The target is a DUF4920 domain-containing protein from Aliidiomarina. Its site combines loops bearing glycines, acidic residues and hydrophobic side chains with strands carrying several positive charges.

The target sequence is: MRTSLITTLLFALTVFVTSAQANNSNGLSFGETIPNIETTSLETFFENPESYIGKNILIEGVVTNSCERMGCWMSLKTTADHELFRIKVNDGEMVFPIAARGKTAWAYGAIETVELAPEEGSENPRTLFQLRPTGVRVAGE

The starting binder is an antibody Fv: VH: QVQLVQSGAEVKKPGASVKVSCKASGYTFTNQPIHWVRQAPGQRPEWMGWIGTVFDMTKYSQKFQDRVNLTRDTSASTVFMELINLRFEDTAIYYCIRPFRRFPWGQGTLVTVSS VL: EIVLTQSPLSLPVTLGQPASISCRSSQDLLDDDDEDVLNWFQQRPGQSPRRLIYKASERDSGVPDRFSGSGSGTDFTLRISRVEAEDIGVYYCMQLRHFPFTFGQGTRLEIK

In silico complex, binder last:
Amino acid sequence: MRTSLITTLLFALTVFVTSAQANNSNGLSFGETIPNIETTSLETFFENPESYIGKNILIEGVVTNSCERMGCWMSLKTTADHELFRIKVNDGEMVFPIAARGKTAWAYGAIETVELAPEEGSENPRTLFQLRPTGVRVAGE
Amino acid sequence: QVQLVQSGAEVKKPGASVKVSCKASGYTFTNQPIHWVRQAPGQRPEWMGWIGTVFDMTKYSQKFQDRVNLTRDTSASTVFMELINLRFEDTAIYYCIRPFRRFPWGQGTLVTVSS
Amino acid sequence: EIVLTQSPLSLPVTLGQPASISCRSSQDLLDDDDEDVLNWFQQRPGQSPRRLIYKASERDSGVPDRFSGSGSGTDFTLRISRVEAEDIGVYYCMQLRHFPFTFGQGTRLEIK
């Protein structure tokens, strides 16, 4: 009876193969090939976002808005209004189309922060989290 | 390794046009702009414009917008720069650039305009 | 359009000595995130340019650590801590903040 419980622990390995969708040729690709690694949801990210600063992760989220000037960023949907996240490149490095809004995106890269001025009537600074990608994919229609 | 390989040198007469190709290899040809820059002898480089490699998205320098046309053949991983109504001052080395990661430049294409 | 002014235009140096190249912009180069969109390029004789520095201070992959960038806003500096023979060439700053993208005049680095 004691030895049968060890075999139950092997199920943990089956949970972690989830990144194949990020490298699907179906849709729009930007930059380099995304590694075949576990995705991080924005819900999980915002449980402890400071722990990810400077680390490479694969984020999955729904595009809510994008830069109209040069297409150099896309914001992602979060669960709370104070949770701010975007995928950001320098002008001319990648160009994210307005058509990406409302679609799922995957982005692999390093997390960094931008401090924003407080909203009117608040003293609380706001932190914008952003991912500097090496690769991005946006789902097709 | 990302590489940008351009077409060979060209000699043209004033009033003619030139079309320079830039073939990309070492990466998936994605929606990532290719930029064009020229460098006349003894002069600083001059940015001419960029083109998206998957979508028809282009941006031109105002100086060149009436004479330059950027196009692409995505299936061949190639972009093209066409400059029309050539003048003597268009004599330059023309470079394609991918401004991402290592920021590779093509090897350059010398276009000489002479009568 | 943004004018980038480099100084000096010609820089003779002794091997093993430091060198500094200045780039001044006619407008600040900070983007909406307060990041400087300025690059430094090296063009060796007969070769295409290669990027040394991006974001004013970030060294590109494979660039020797004797190269460094500093400055913000309108005033930028490229430094070589110990000049080597392979450093001969022309150095350009380039801004990617405002259309049209522009380059400095170049600084020709020569060995005395």
């Amino acid at each position: 009876m004691r030895t049968s419980l060890i075999t139950t622990l092997l199920f943990a390995l089956t949970v972690f193969v989830t990144s194949a969708q990020a490298n699907n040729s179906n849709g729009l690709s930007f930059g380099e090939t995304i590694p075949n690694i576990e995705t991080t949801s924005l819900e999980t990210f915002f449980e402890n976002p400071e722990s990810y600063i400077g680390k490479n992760i694969l984020i999955e989220g729904v595009v809510t808005n994008s830069c109209e000037r040069m297409g150099c960023w896309m914001s992602l949907k979060t669960t709370a209004d104070h949770e701010l996240f975007r995928i950001k490149v320098n002008d001319g490095e990648m160009v994210f189309p307005i058509a990406a809004r409302g679609k799922t995106a995957w982005a692999y890269g390093a997390i960094e922060t931008v401090e924003l001025a407080p909203e009117e009537g608040s003293e609380n600074p706001r932190t914008l989290f952003q991912l500097r990608p090496t690769g991005v994919r946006v789902a097709g229609e | 390794q990302v590489q940008l390989v351009q077409s060979g040198a060209e000699v043209k007469k004033p009033g003619a046009s030139v079309k320079v190709s830039c073939k990309a290899s070492g990466y998936t040809f994605t929606n990532q702009p290719i930029h064009w820059v020229r460098q006349a002898p003894g002069q600083r480089p001059e940015w001419m414009g960029w083109i998206g490699t998957v979508f028809d998205m282009t941006k031109y320098s105002q100086k060149f917008q009436d004479r330059v046309n950027l196009t692409r053949d995505t299936s061949a991983s190639t972009v093209f720069m066409e400059l029309i109504n050539l003048r003597f001052e268009d004599t330059a080395i023309y470079y394609c650039i991918r401004p991402f990661r290592r920021f590779p430049w093509g090897q350059g294409t010398l276009v000489t305009v002479s009568s | 359009e943004i004018v980038l002014t480099q100084s000096p235009l010609s820089l003779p140096v002794t091997l093993g000595q430091p060198a500094s190249i200045s780039c001044r912009s006619s407008q600040d180069l900070l983007d909406d995130d307060d990041e400087d969109v300025l690059n430094w390029f090296q063009q060796r004789p007969g070769q295409s340019p290669r990027r040394l520095i991006y974001k004013a201070s970030e060294r590109d992959s494979g660039v020797p650590d004797r190269f460094s960038g500093s400055g913000s806003g309108t005033d930028f500096t490229l430094r070589i801590s110990r000049v080597e023979a392979e450093d001969i060439g022309v150095y350009y700053c380039m801004q990617l903040r405002h259309f049209p993208f522009t380059f400095g005049q170049g600084t020709r680095l020569e060995i005395k």

Numbering is sequential along each chain rather than by an antibody scheme. All structures and effects on binding described here are computed predictions, not laboratory measurements. Initially, the heavy chain covers target Ser29 to Glu32 and Gly92 to Pro97, while an acidic light-chain loop faces target Arg86, Lys88 and Arg132. Each round mutates the working design, the best binder so far.

Round 1 combines heavy-chain F55R with light-chain F101D. The heavy-chain phenylalanine rests on target Pro97, and the light-chain one grazes target Asp91. The resulting complex is predicted to be far looser than with the working design, which stays unchanged. No reliable binding arrangement emerges. Replacing aromatic rings with charges plausibly costs nonpolar contact, though the two effects cannot be separated.

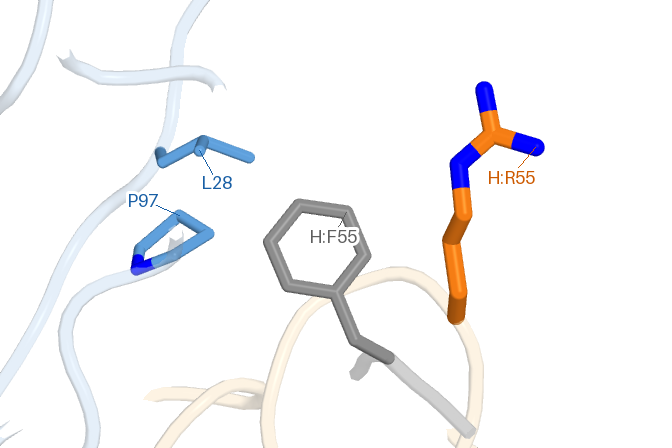
Heavy-chain F55R is shown with the old side chain in gray, the new one in orange, and target Leu28 and Pro97 in blue. Throughout, dashed lines are the polar contacts of just the one model drawn; the discussion ignores those that don't recur across predictions.

Round 2 evaluates heavy-chain N31F. Asn31 lies against target Phe30 and shares a backbone hydrogen bond with target Ser29. This binder is predicted to bind far more weakly and is discarded. Its placement is uncertain, but a bulky ring may prevent the two backbones from approaching closely.

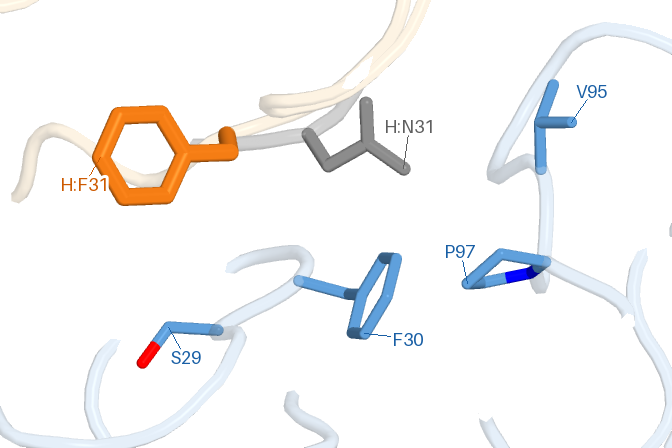
Heavy-chain N31F is shown with target Ser29, Phe30, Val95 and Pro97.

Round 3 pairs heavy-chain F100Y with light-chain E35D. Phe100 contacts target Gly31, Met94 and Thr134, while Glu35 forms a salt bridge with target Arg132 near the like charge of target Glu112. The pair is predicted to strongly disfavor complex formation and is dropped. Without a dependable structure, the cause is conjecture: the added hydroxyl may lack room, or the shorter acid may miss its partner.

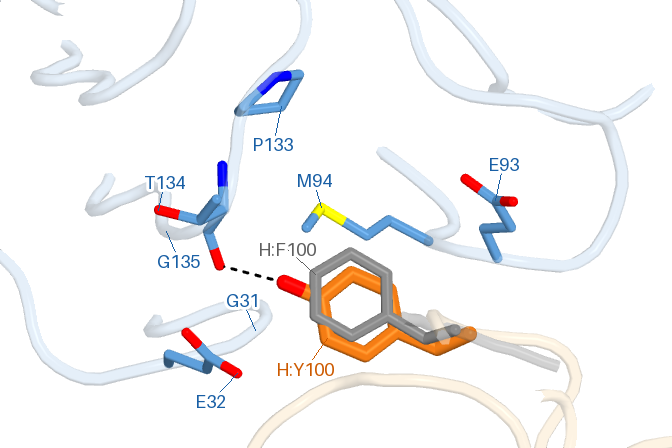
Heavy-chain F100Y appears among target residues including Gly31, Glu32, Met94 and Thr134.

Round 4 introduces heavy-chain F55K and R101Y. Phe55 touches target Pro97, and Arg101 lies against target Glu32 and Thr134, forming a salt bridge with the glutamate. The modelled complex is looser, so neither mutation is kept. Lys55 finds no stable partner, and Tyr101 retains the packing without the charge. Heavy-chain Arg98 takes up a bridge to target Glu32, but this and other shifted contacts apparently fail to offset the losses.

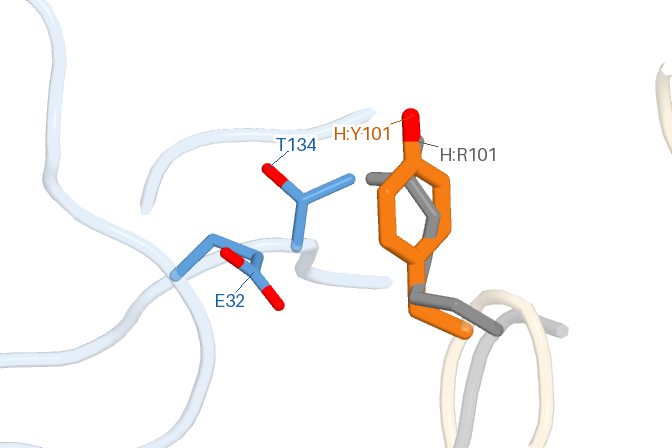
Heavy-chain R101Y is drawn beside target Glu32 and Thr134.

Round 5 evaluates heavy-chain T30K and R101P. Thr30 only brushes target Ser29 and Gly31, whereas Arg101 pairs with target Glu32. Predicted binding is much weaker, and the working design stands. The variant cannot be placed reliably. Proline removes a charge and restricts the backbone, which could distort the loop, although the lysine may also contribute.

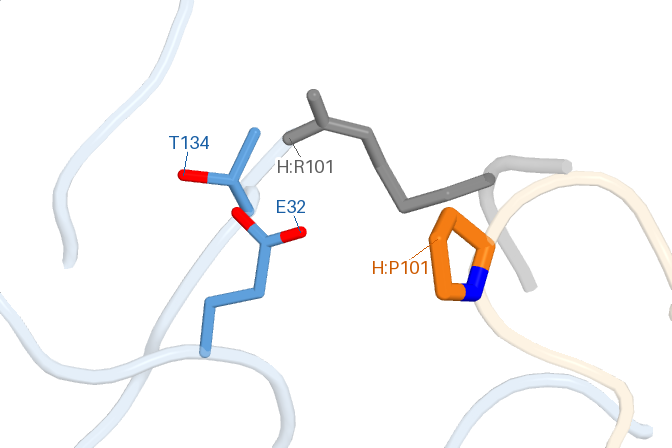
Heavy-chain R101P is drawn beside target Glu32 and Thr134.

Round 6 makes heavy-chain Q32F, replacing a glutamine that hydrogen-bonds to the backbone of target Gly31 and Glu93. The mutation is predicted to favor complex formation and enters the working design. Phe32 lies against target Gly31 and Glu32, and heavy-chain Asn31 gains hydrogen bonding to that glycine. Glycine leaves the backbone accessible to a flat ring, and this fit seemingly outweighs the losses, which include the bridge from light-chain Asp33 to target Lys88.

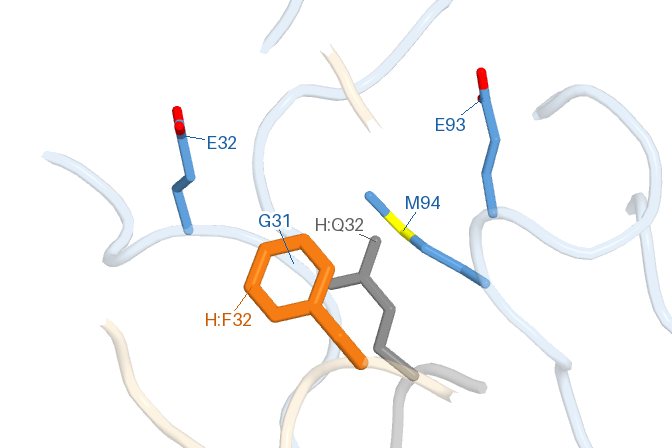
Heavy-chain Q32F is shown with target Gly31, Glu32, Glu93 and Met94.

Round 7 combines heavy-chain P33L and R101L. Pro33 now touches target Glu93, and Arg101 still pairs with target Glu32. The complex is expected to be about as tight as before, and the pair is not adopted. Leu33 reaches target Met94 and Val95, while Leu101 touches target Glu32 without a salt bridge. A hydrophobic gain may balance an electrostatic loss, or both changes may matter little.

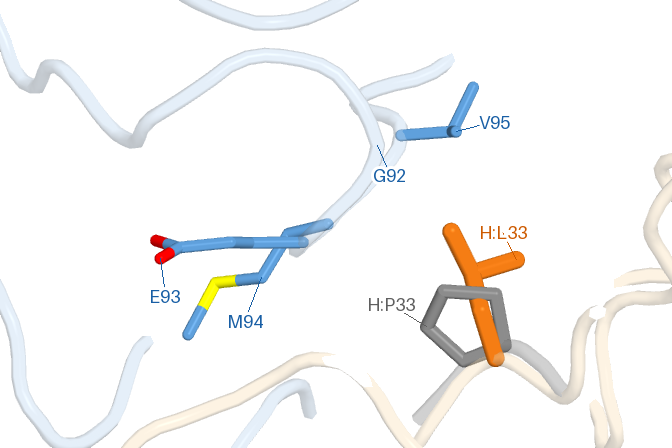
Heavy-chain P33L appears alongside target Gly92 through Val95.

Round 8 evaluates heavy-chain F100I with light-chain D31N. Phe100 sits against target Glu32, Glu93, Met94 and Thr134, and Asp31 now forms a salt bridge with target Arg132. This binder is predicted to bind far more weakly and is set aside. No trustworthy structure is available, but a branched side chain may fill the ring's space poorly, and a neutral amide cannot preserve the charge pair.

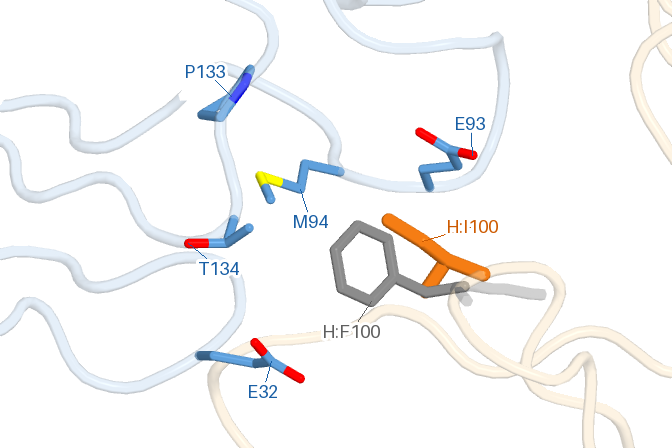
Heavy-chain F100I is superimposed on the earlier design's pose, with target Glu32, Glu93, Met94, Pro133 and Thr134.

Round 9 combines heavy-chain P33L and G52L. Pro33 touches target Glu93, while Gly52 has no persistent contact. The pair is predicted to strongly favor complex formation, and both mutations are carried forward. Leu33 meets target Met94 and Val95, and Leu52 joins it on the valine. Heavy-chain Trp50 and Pro99 also gain contact with target Gly92. Together, the leucines probably enclose the hydrophobic patch more completely.

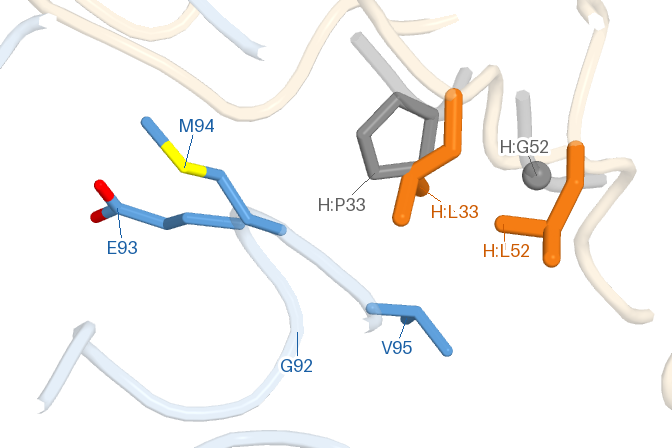
Heavy-chain P33L and G52L appear alongside target Gly92 through Val95.

Round 10 introduces light-chain D32E and F101A. Asp32 has no regular partner, while Phe101 now rests on target Met70. The computed complex is looser, and the working design is retained. The new glutamate forms a salt bridge with target Lys88, but Ala101 loses the methionine, and some heavy-chain packing on target Gly92 and Glu93 disappears. The lost packing may be worth more than the added charge pairing.

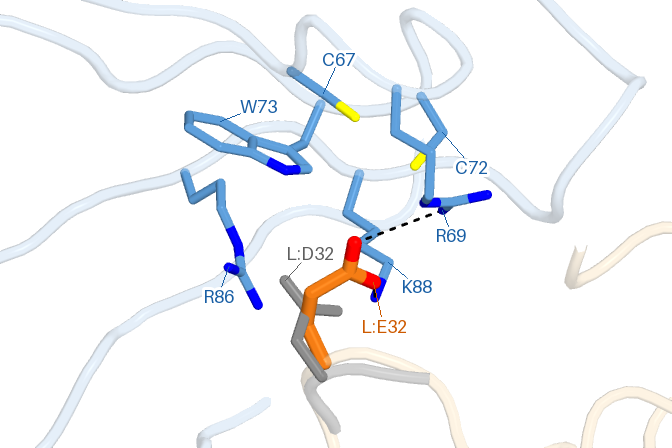
Light-chain D32E is shown with the old binder superimposed on the new pose, near target residues including Arg69, Trp73, Arg86 and Lys88.

Round 11 evaluates light-chain D32E alone, again lengthening an aspartate that has no steady partner. This binder is predicted to bind about as strongly as the working design, which is kept. Here the glutamate makes no lasting contact either. The comparison points to light-chain F101A as the likely source of the preceding loss.

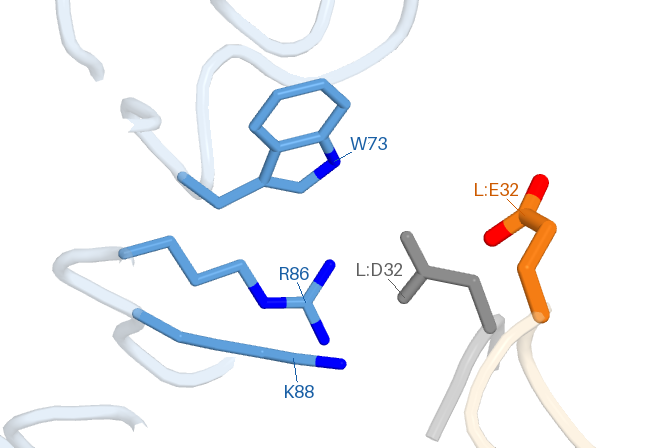
Light-chain D32E is drawn with target Trp73, Arg86 and Lys88.

Round 12 makes heavy-chain L33R, where the leucine lies against target Met94 and Val95. The mutation is predicted to strongly disfavor complex formation and is rejected. Although the binder's position is unresolved, a long, charged side chain is probably hard to bury against this nonpolar surface.

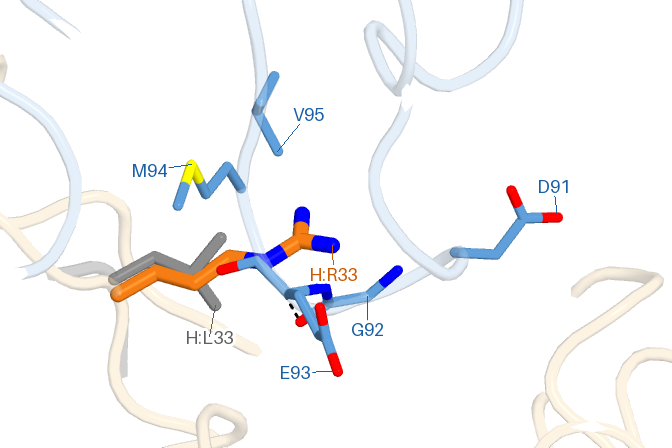
Heavy-chain L33R appears alongside target Asp91 through Val95.

Round 13 introduces light-chain L96V at a residue touching target Asp91. The modelled complex is about as tight as with the working design, so leucine stays. Val96 preserves the contact, although light-chain Val37 loses its own with the same aspartate. This position seems to tolerate a slightly smaller aliphatic group.

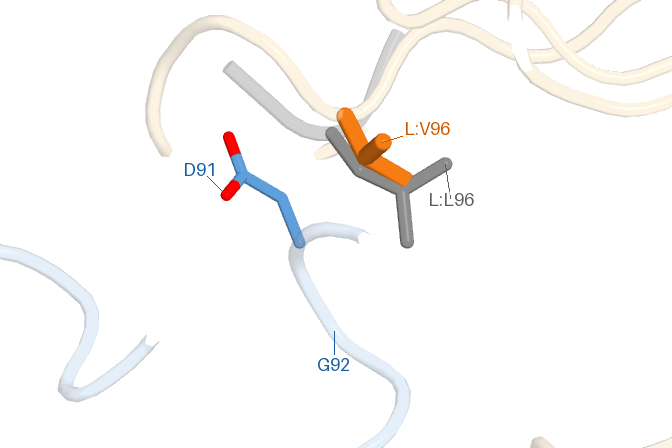
Light-chain L96V is shown with target Asp91 and Gly92.

Round 14 evaluates heavy-chain L52A, shortening a side chain that rests on target Val95. Predicted binding is weaker, and Leu52 is retained. Alanine no longer reaches the target, and heavy-chain Trp50 loses contact with target Gly92 as nearby packing shifts. This single change supports a contribution from Leu52 itself, probably through covering the valine.

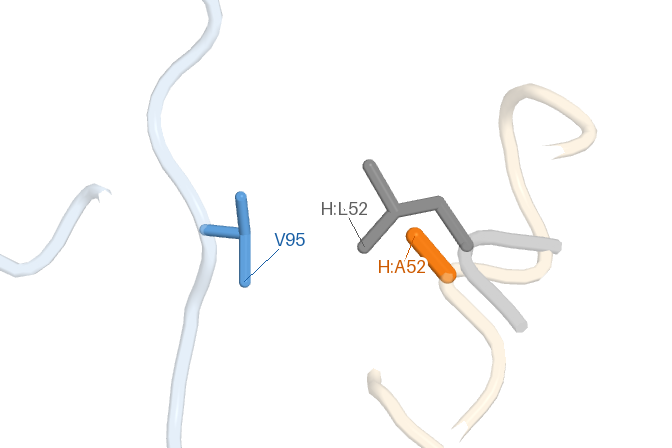
Heavy-chain L52A is drawn beside target Val95.

Round 15 pairs heavy-chain F32I with R101H. Phe32 lies on target Gly31, and Arg101 forms a salt bridge with target Glu32. The pair is predicted to disfavor complex formation and is not kept. Ile32 contacts target Met94 instead, His101 offers a hydrogen bond in place of the salt bridge, and heavy-chain Asn31 loses its hold on target Gly31. Either the altered backbone contact or the lost charge could be responsible.

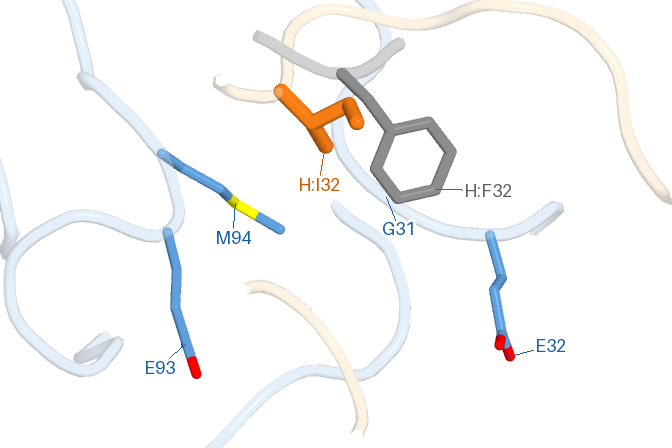
Heavy-chain F32I is shown with target Gly31, Glu32, Glu93 and Met94.

The best design overall carries heavy-chain Q32F, P33L and G52L with an unchanged light chain. Its interface is modelled with confidence, and its predicted binding is far stronger than that of the starting design.

Its sequence is: VH: QVQLVQSGAEVKKPGASVKVSCKASGYTFTNFLIHWVRQAPGQRPEWMGWILTVFDMTKYSQKFQDRVNLTRDTSASTVFMELINLRFEDTAIYYCIRPFRRFPWGQGTLVTVSS VL: EIVLTQSPLSLPVTLGQPASISCRSSQDLLDDDDEDVLNWFQQRPGQSPRRLIYKASERDSGVPDRFSGSGSGTDFTLRISRVEAEDIGVYYCMQLRHFPFTFGQGTRLEIK

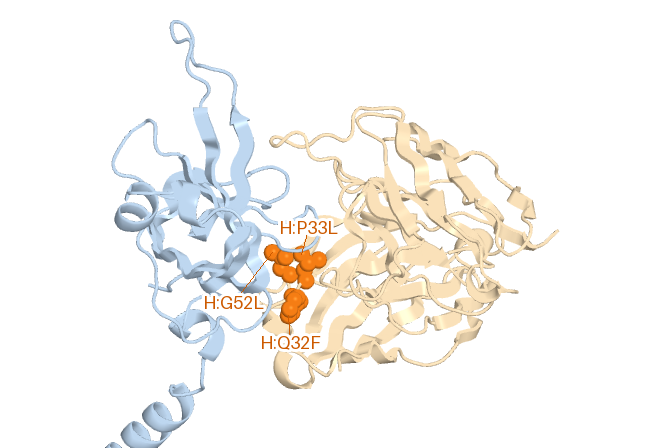
The whole final complex is shown with the target in pale blue, the binder in pale orange, and side chains that differ from the start as orange spheres.

The predictions favor a binder that covers target Met94 and Val95 with substantial nonpolar side chains, here heavy-chain Leu33 and Leu52 beside Trp50. At target Gly31 they favor a flat ring at heavy-chain position 32, next to a compact Asn31 that hydrogen-bonds to the target backbone. Phenylalanines extend the interface: heavy-chain Phe55 on target Leu28 and Pro97, heavy-chain Phe100 around target Met94 and Thr134, and light-chain Phe99 and Phe101 on target Met70. Complementary charges complete it, with heavy-chain Arg101 facing target Glu32, and light-chain Asp31, Asp33 and Glu35 facing target Lys88, Arg86 and Arg132, respectively. Support for these phenylalanines and charges is less direct, since it rests on modelled contacts and paired mutations.

The clearest things to avoid, according to the predictions, are a bulky ring at heavy-chain position 31, arginine at heavy-chain position 33, and a small side chain at heavy-chain position 52 or, probably, light-chain position 101. Overall, they favor adding hydrophobic contact where the target has room for it while preserving the aromatic and charged contacts around it.